Scientist: How does a nanobody hold on to a surface crowded with acidic side chains, with only scattered hydrophobic groups among them? That is the problem at this site on the head tail connector protein of an unclassified Caudoviricetes virus.

The target sequence is: MTNYTDYDFYKNIYKGDMPETDFNKVIVRASYEVQKNIFNRDIKGYEDEVQMATCSVADILLKVEQLENKKDTILSNNNLKSESVGDYSRTFDTLGIDNVNVEISNQKEKIKEKLRRYLLHTGLLYRGV

The starting nanobody is: QVQLQESGGGSVQAGGSLKLSCAASGRTFSDYSIGWFRQAPGQDREFVATIYRLGYIYYADSVKGRFTISRDNAKNTGYLQMNSLKPEDTAVYYCAAIRLGSGRRESTADYWGQGTQVTVSS

A model of the two together, with the target as the first chain:
């Protein structure tokens, strides 16, 4: 699949803040997420809107990746805390995982909000029968 | 397919102004970003400016503040107003139609005009 946008658009038009190395990590997934939500429709006539939408989804997906990494760190610390405060320490780390999972879910819901913001009036999001 | 024709080039003294036009035929500009590039003798083609369908604009640093890009979709035409011209602005100026990407690189252009000569004398 061809990406819907590039880093020059992200930096110079969208005015995004992520470094190019991070953008390259998420752009394929961001483009795929947009493509799914527009049901593989041809974007002719709406290229600017789709590029803006893809940039906004890329920002969200980077944040999701950072949260997944945070969760991995918490799980590693749980494995290393066997000698500390027993059940209390373990229970507290489990709540940390749950809080990160809630935030990941919240970020994924923001994808739908961003897509509507840029694409609602285009008809590309219309979910026909 | 889009066919592009530039006009408005010519010779001018330094400090002068020119307005270039890019007329599209075959298909409308309304689905494309319009870019301007230039090529001096012995040099690679260089980005000048892009205007997107929704009105986003990006200029090369070398022309920012002196050049103004615009478009008139009803006339299917793009424009480049060039003020405070310098001898280093001497080049063949090309318009481009760009569907996706930044339009900052010549490799993103889908269609090219034939070019128009701009000569700025000192």
């Amino acid at each position: 699949m061809t990406n819907y946008t590039d880093y020059d658009f992200y930096k110079n038009i969208y005015k995004g803040d992520m470094p190019e190395t991070d953008f390259n990590k998420v752009i394929v997934r961001a483009s795929y997420e947009v493509q799914k939500n527009i049901f593989n429709r041809d974007i002719k006539g709406y290229e600017d809107e789709v590029q803006m939408a893809t940039c906004s989804v890329a920002d969200i997906l980077l944040k999701v990746e950072q949260l997944e990494n945070k969760k991995d760190t918490i799980l590693s610390n749980n494995n290393l805390k066997s000698e500390s405060v027993g059940d209390y320490s373990r229970t507290f780390d489990t709540l940390g995982i749950d809080n990160v999972n809630v935030e990941i879910s919240n970020q994924k819901e923001k994808i739908k909000e961003k897509l509507r913001r840029y694409l609602l009036h285009t008809g590309l999001l219309y979910r026909g029968v | 397919q889009v066919q592009l024709q530039e006009s408005g080039g010519g010779s001018v003294q330094a400090g002068g102004s020119l307005k270039l036009s890019c007329a599209a035929s075959g298909r409308t500009f309304s689905d494309y970003s319009i870019g301007w590039f230039r090529q001096a003798p012995g040099q690679d083609r260089e980005f000048v400016a892009t205007i997107y369908r929704l009105g986003y604009i990006y200029y090369a640093d070398s022309v920012k503040g002196r050049f103004t890009i615009s478009r008139d979709n009803a006339k299917n035409t793009g424009y480049l107003q060039m003020n405070s011209l310098k001898p280093e602005d001497t080049a063949v100026y090309y318009c481009a139609a760009i569907r996706l990407g930044s339009g900052r690189r010549e490799s993103t252009a889908d269609y090219w005009g034939q070019g128009t000569q701009v000569t700025v004398s000192s």

Colleague: The structures and binding outcomes here are all predictions, with no experimental measurements behind them. Residues are numbered sequentially along each chain, not by an antibody scheme.

Scientist: What's the likely effect of changing the binder's aspartate 31 to glutamate, in CDR1?

Colleague: Likely a gain in binding. Asp31 rests against the target's Lys44, and the longer Glu31 keeps that contact while also reaching Glu47. The added reach may outweigh bringing two negative charges together. This candidate becomes the current lead.

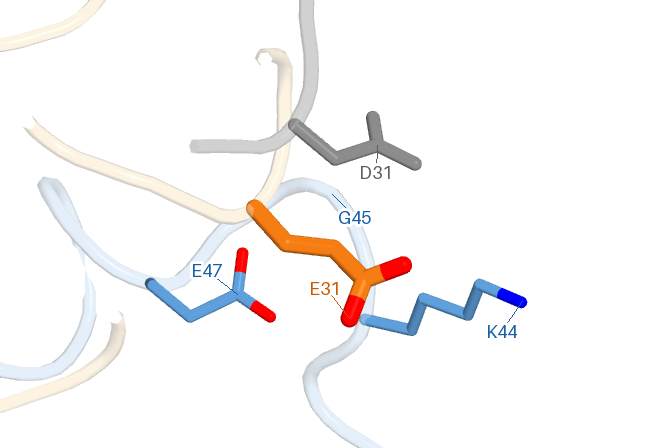
Aspartate 31 to glutamate near the target's Lys44, Gly45 and Glu47, with the old side chain gray, the new one orange and target residues blue. Each close-up shows one of several predicted models, with close polar atoms joined by dashes; the description keeps to bonds found in a majority of the models.

Scientist: Should arginine 104 to serine, in CDR3, be avoided?

Colleague: Not necessarily; it's predicted to be about neutral. Arg104 forms a salt bridge with the target's Asp8 and lies against its Asn12, whereas serine only grazes them. That bridge seems dispensable, perhaps because the binder's Arg105 also pairs with Asp8. The current lead stays.

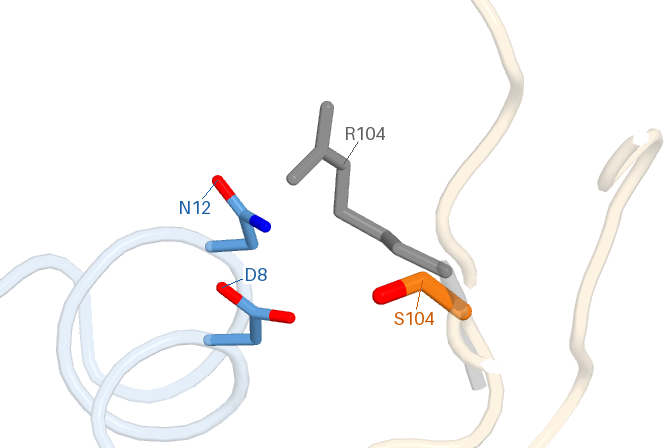
Arginine 104 to serine, with the target's Asp8 and Asn12.

Scientist: Characterise the outcome of glutamate 106 to leucine, also in CDR3.

Colleague: Impaired binding is predicted, so it isn't kept. Neither side chain makes steady contact with the target. Elsewhere, the binder's Tyr58 gains a hydrogen bond to the target's Asn12, while its Arg104 slips off Asn12 and its Glu31 off the target's Glu47. These mixed shifts don't clearly explain the loss.

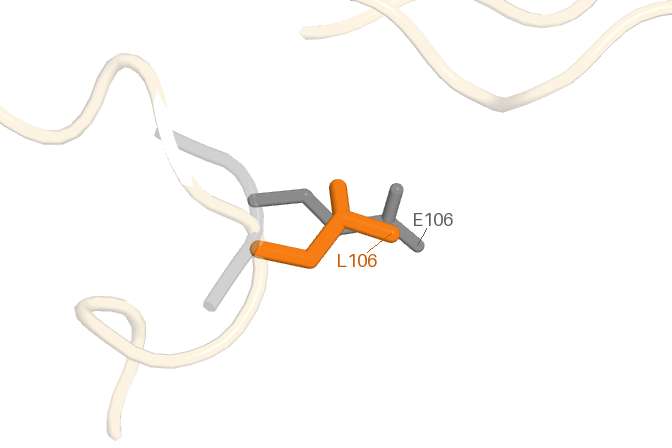
Glutamate 106 to leucine, with no target residue close enough to draw.

Scientist: What about tyrosine 58 to phenylalanine in CDR2, with arginine 99 to glycine in CDR3? Worth it?

Colleague: Probably not; binding is predicted to fall. Phe58 keeps tyrosine's contact with the target's Asn12 and adds Ile13. Gly99, however, gives up arginine's salt bridges to the target's Asp42 and Glu47, and the binder's Glu31 loses its contacts too. The missing bridges are a plausible cause, but neither replacement appears alone. Both are dropped.

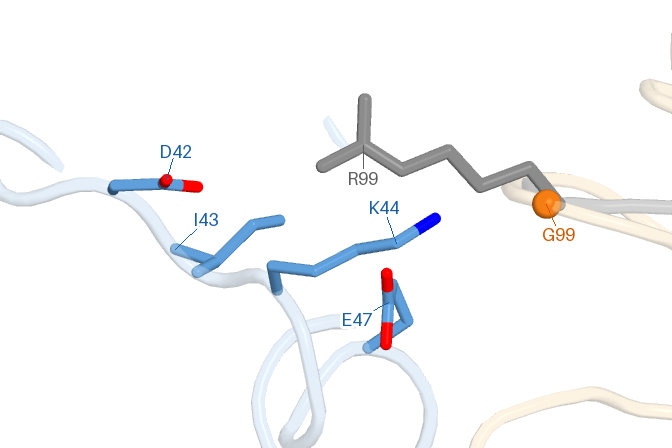
Arginine 99 to glycine, with the target's Asp42, Ile43, Lys44 and Glu47.

Scientist: Does tyrosine 56 to threonine in CDR2, with leucine 100 to isoleucine in CDR3, weaken or strengthen the grip?

Colleague: It weakens it greatly, by prediction, and the current lead stands. Tyr56 covers the target's hydrophobic Ile13 and Met52, and Leu100 nestles against its Glu47 and Gln51. The candidate has no reliable modelled placement, so its contacts are unknown. Threonine offers less surface and isoleucine branches closer to the backbone; either could be responsible.

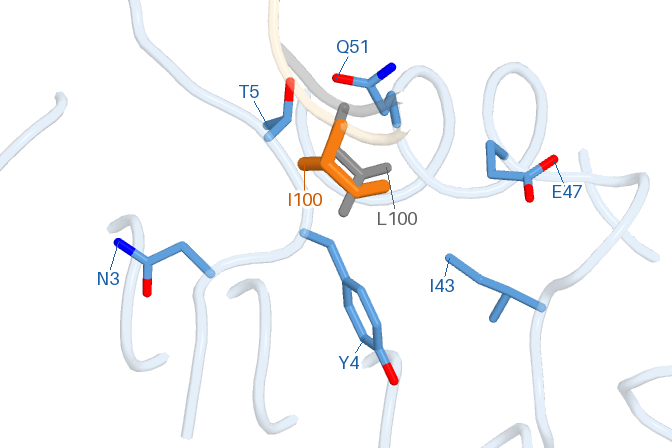
Leucine 100 to isoleucine, with target residues including Tyr4, Ile43, Glu47 and Gln51.

Scientist: Say whether leucine 100 to histidine, on its own, hurts or helps.

Colleague: It hurts predicted binding badly, and the position of the nanobody becomes uncertain. A flat, polar ring may be a poor substitute for leucine's branched hydrocarbon against the target's Glu47 and Gln51. Leucine stays.

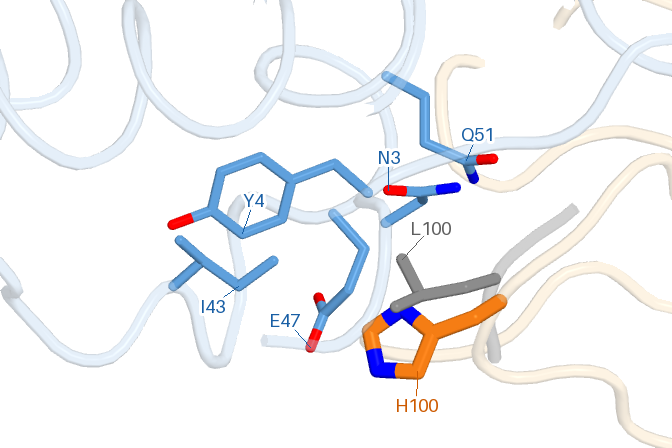
Leucine 100 to histidine, laid onto the earlier design's pose, with the target's Tyr4, Ile43, Glu47 and Gln51.

Scientist: What's the likely effect of leucine 100 to phenylalanine?

Colleague: Likely a large loss in binding, again without a trustworthy complex, so it is discarded. Phenylalanine is hydrophobic, which means histidine's polarity can't be the whole story. I infer that the space beside the target's Glu47 and Gln51 favors leucine's size and shape.

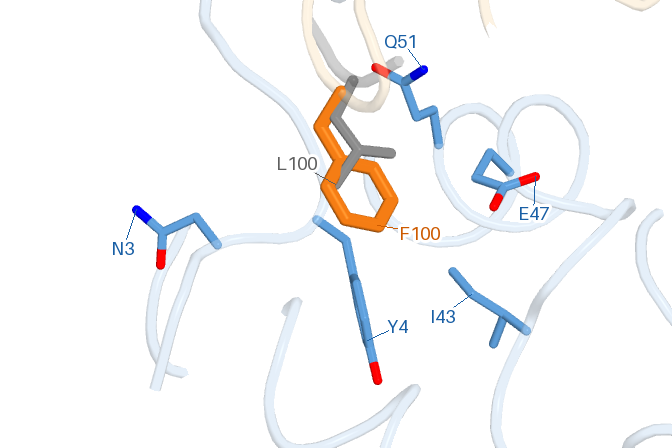
Leucine 100 to phenylalanine, with the target's Tyr4, Ile43, Glu47 and Gln51.

Scientist: Should glutamate 31 to methionine be avoided?

Colleague: No, it boosts predicted binding. Methionine keeps the contacts with the target's Lys44 and Glu47 but no longer puts a negative charge beside Glu47. Across aspartate, glutamate and methionine, the trend suggests that this position benefits from length and needs no acid. The current lead now carries Met31.

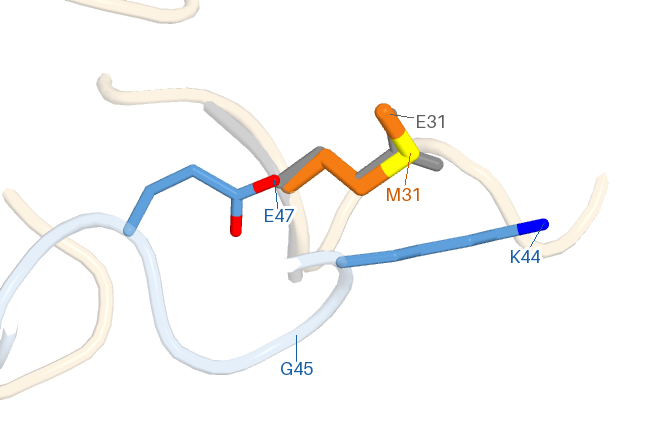
Glutamate 31 to methionine, with the target's Lys44, Gly45 and Glu47.

Scientist: Characterise the outcome of arginine 53 to leucine, in CDR2.

Colleague: Severely impaired binding is predicted, and arginine is retained. Arg53 forms a salt bridge with the target's Glu49, hydrogen-bonds to the backbone of its Gly45, and bonds to its Asp48 through the binder's own backbone. The candidate can't be placed with confidence, but leucine's side chain could supply neither of the first two interactions, which probably explains the loss.

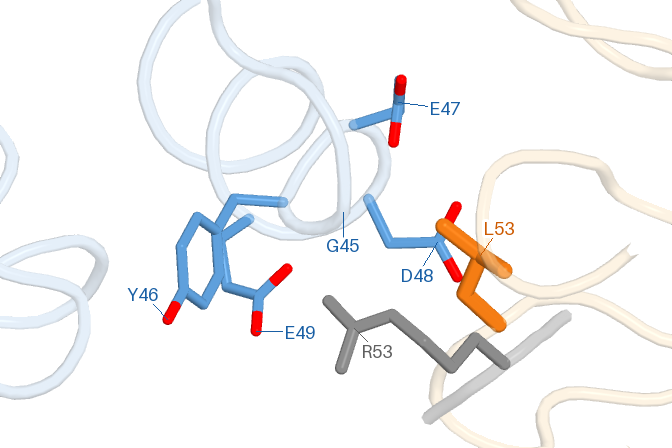
Arginine 53 to leucine, with the target's Gly45, Asp48 and Glu49.

Scientist: Would serine 102 to tyrosine, in CDR3, be worth it?

Colleague: Probably not; binding is predicted to fall sharply. Ser102 sits against the target's Asp8 and Phe9, with its backbone hydrogen-bonded to Asp6. No dependable arrangement emerges with tyrosine. Where the backbone comes this close, a large ring may have no room, so serine stays.

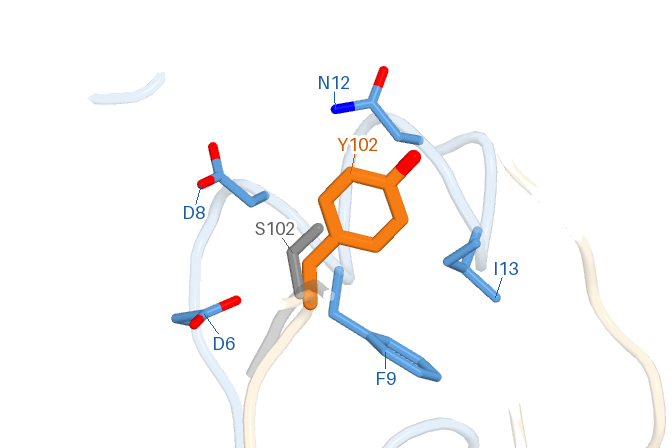
Serine 102 to tyrosine, with target residues including Asp6, Asp8 and Phe9.

Scientist: Does tyrosine 52 to asparagine, in CDR2, weaken or strengthen the grip?

Colleague: It is expected to weaken it a great deal, and isn't carried forward. Tyr52 spreads across the target's Phe9, Ile13 and Asp48. The geometry of the new complex is doubtful, but a small polar amide would presumably cover that partly hydrophobic patch poorly.

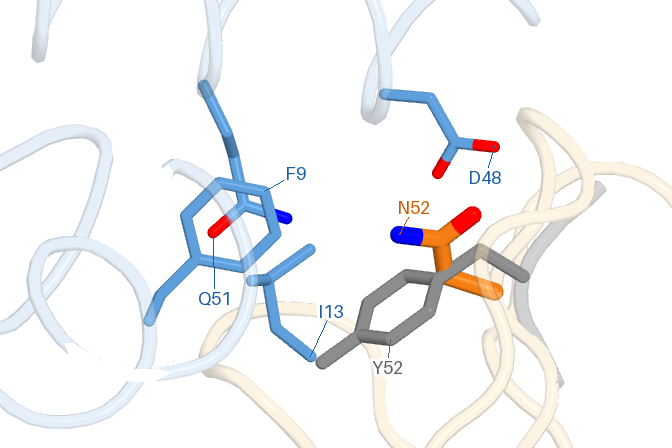
Tyrosine 52 to asparagine, laid onto the earlier design's pose, with the target's Phe9, Ile13, Asp48 and Gln51.

Scientist: Say whether arginine 105 to glycine, in CDR3, hurts or helps.

Colleague: It hurts, by a large predicted margin. Arg105 lies against the target's Asp8 and forms a salt bridge with it; glycine makes no lasting contact. The binder's Arg104 shifts toward Asp8 but apparently can't compensate, so the neighboring arginines seem unequal in importance. Glycine may also loosen the loop. The current lead is unchanged.

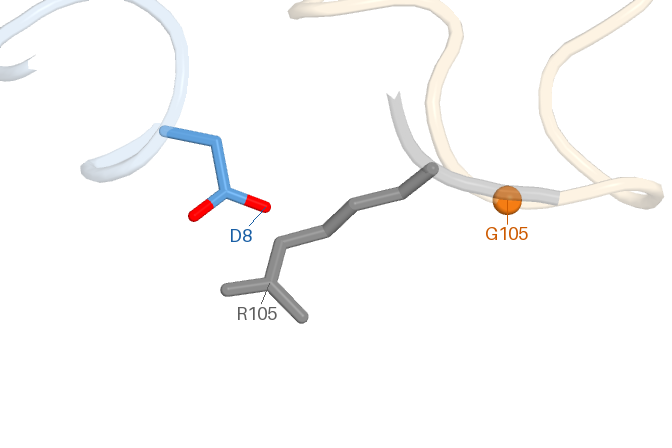
Arginine 105 to glycine, with the target's Asp8.

Scientist: What's the likely effect of serine 102 to aspartate together with arginine 105 to proline?

Colleague: Likely a large loss in binding, with no convincing fit to inspect. Aspartate would bring a negative charge near the target's Asp6 and Asp8, while proline removes the salt bridge to Asp8 and constrains the backbone. Their shares can't be separated, and neither is kept.

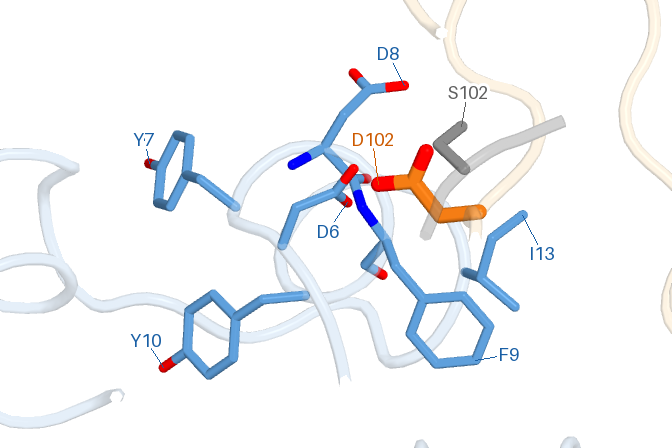
Serine 102 to aspartate, laid onto the earlier design's pose, with target residues including Asp6, Asp8 and Phe9.

Scientist: Should leucine 100 to phenylalanine, paired with serine 102 to isoleucine, be avoided?

Colleague: Yes, predicted binding drops steeply, and the binding arrangement is unresolved. Phe100 alone already fares very poorly beside the target's Glu47 and Gln51. Isoleucine might crowd its Asp8 and Phe9, but this pair can't show that. The current lead holds.

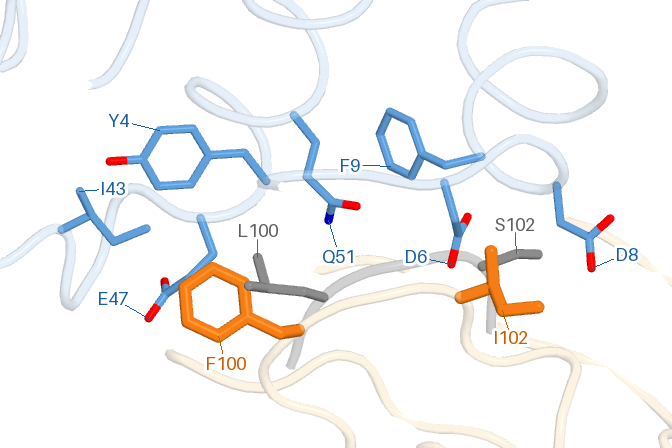
Leucine 100 to phenylalanine and serine 102 to isoleucine, with target residues including Asp8, Phe9, Glu47 and Gln51.

Scientist: Characterise the outcome of arginine 104 to glutamine with threonine 108 to asparagine, both in CDR3.

Colleague: Greatly improved binding is predicted, and both are kept. Gln104 gives up the salt bridge but still touches the target's Asp8 and now hydrogen-bonds to its Asn12. Asn108 hydrogen-bonds to the target's Asp6, which threonine only brushes. On the binder, Tyr58 also gains a hydrogen bond to Asn12, Arg105 reaches Asp6, and Met31 reaches the target's Gly45. This wider network plausibly explains the gain, though neither replacement can be credited alone.

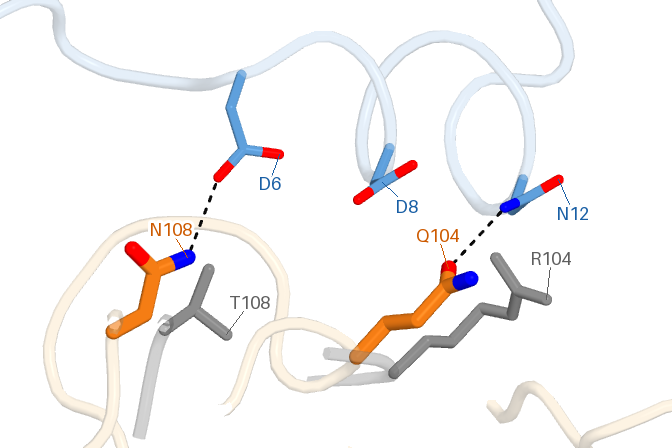
Arginine 104 to glutamine and threonine 108 to asparagine, with the target's Asp6, Asp8 and Asn12.

Scientist: Which design is best overall?

Colleague: That one, carrying Met31, Gln104 and Asn108. It is predicted to bind far better than the starting nanobody, with a confidently modelled interface.

Its sequence is: QVQLQESGGGSVQAGGSLKLSCAASGRTFSMYSIGWFRQAPGQDREFVATIYRLGYIYYADSVKGRFTISRDNAKNTGYLQMNSLKPEDTAVYYCAAIRLGSGQRESNADYWGQGTQVTVSS

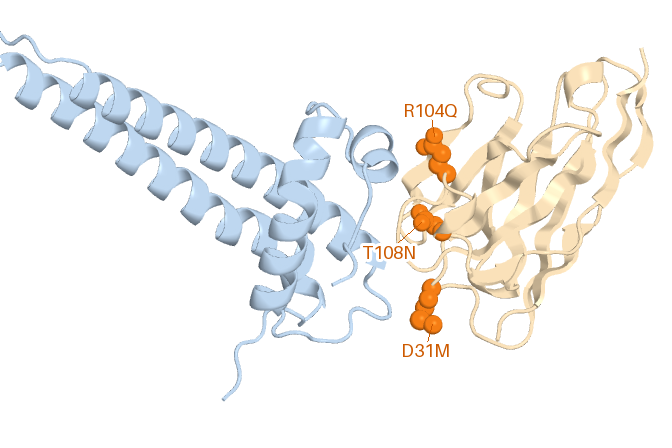
The final complex, with the target pale blue, the binder pale orange and side chains that differ from the start as orange spheres.

Scientist: So what does this target want from a binder?

Colleague: The predictions favor positive charge in particular places: the binder's Arg53 facing the target's Glu49, Arg105 facing Asp8, and probably Arg99 facing Asp42 and Glu47. They favor the binder's aromatic Tyr52, and possibly Tyr56, over the target's hydrophobic patch of Phe9, Ile13 and Met52. In CDR3, leucine at 100 and a small serine at 102 appear to let the loop lie close enough for backbone hydrogen bonds to the target's Gln51 and Asp6.

The predicted gains come from a long, uncharged side chain at binder position 31, beside the target's Lys44, and from amides at 104 and 108 together, bonding to its Asn12 and Asp6. The predictions argue against rings at 100, bulk at 102, a small polar residue at 52, and removing the arginines at 53 or 105. They also disfavor leucine at 106, even though that position makes no steady contact with the target.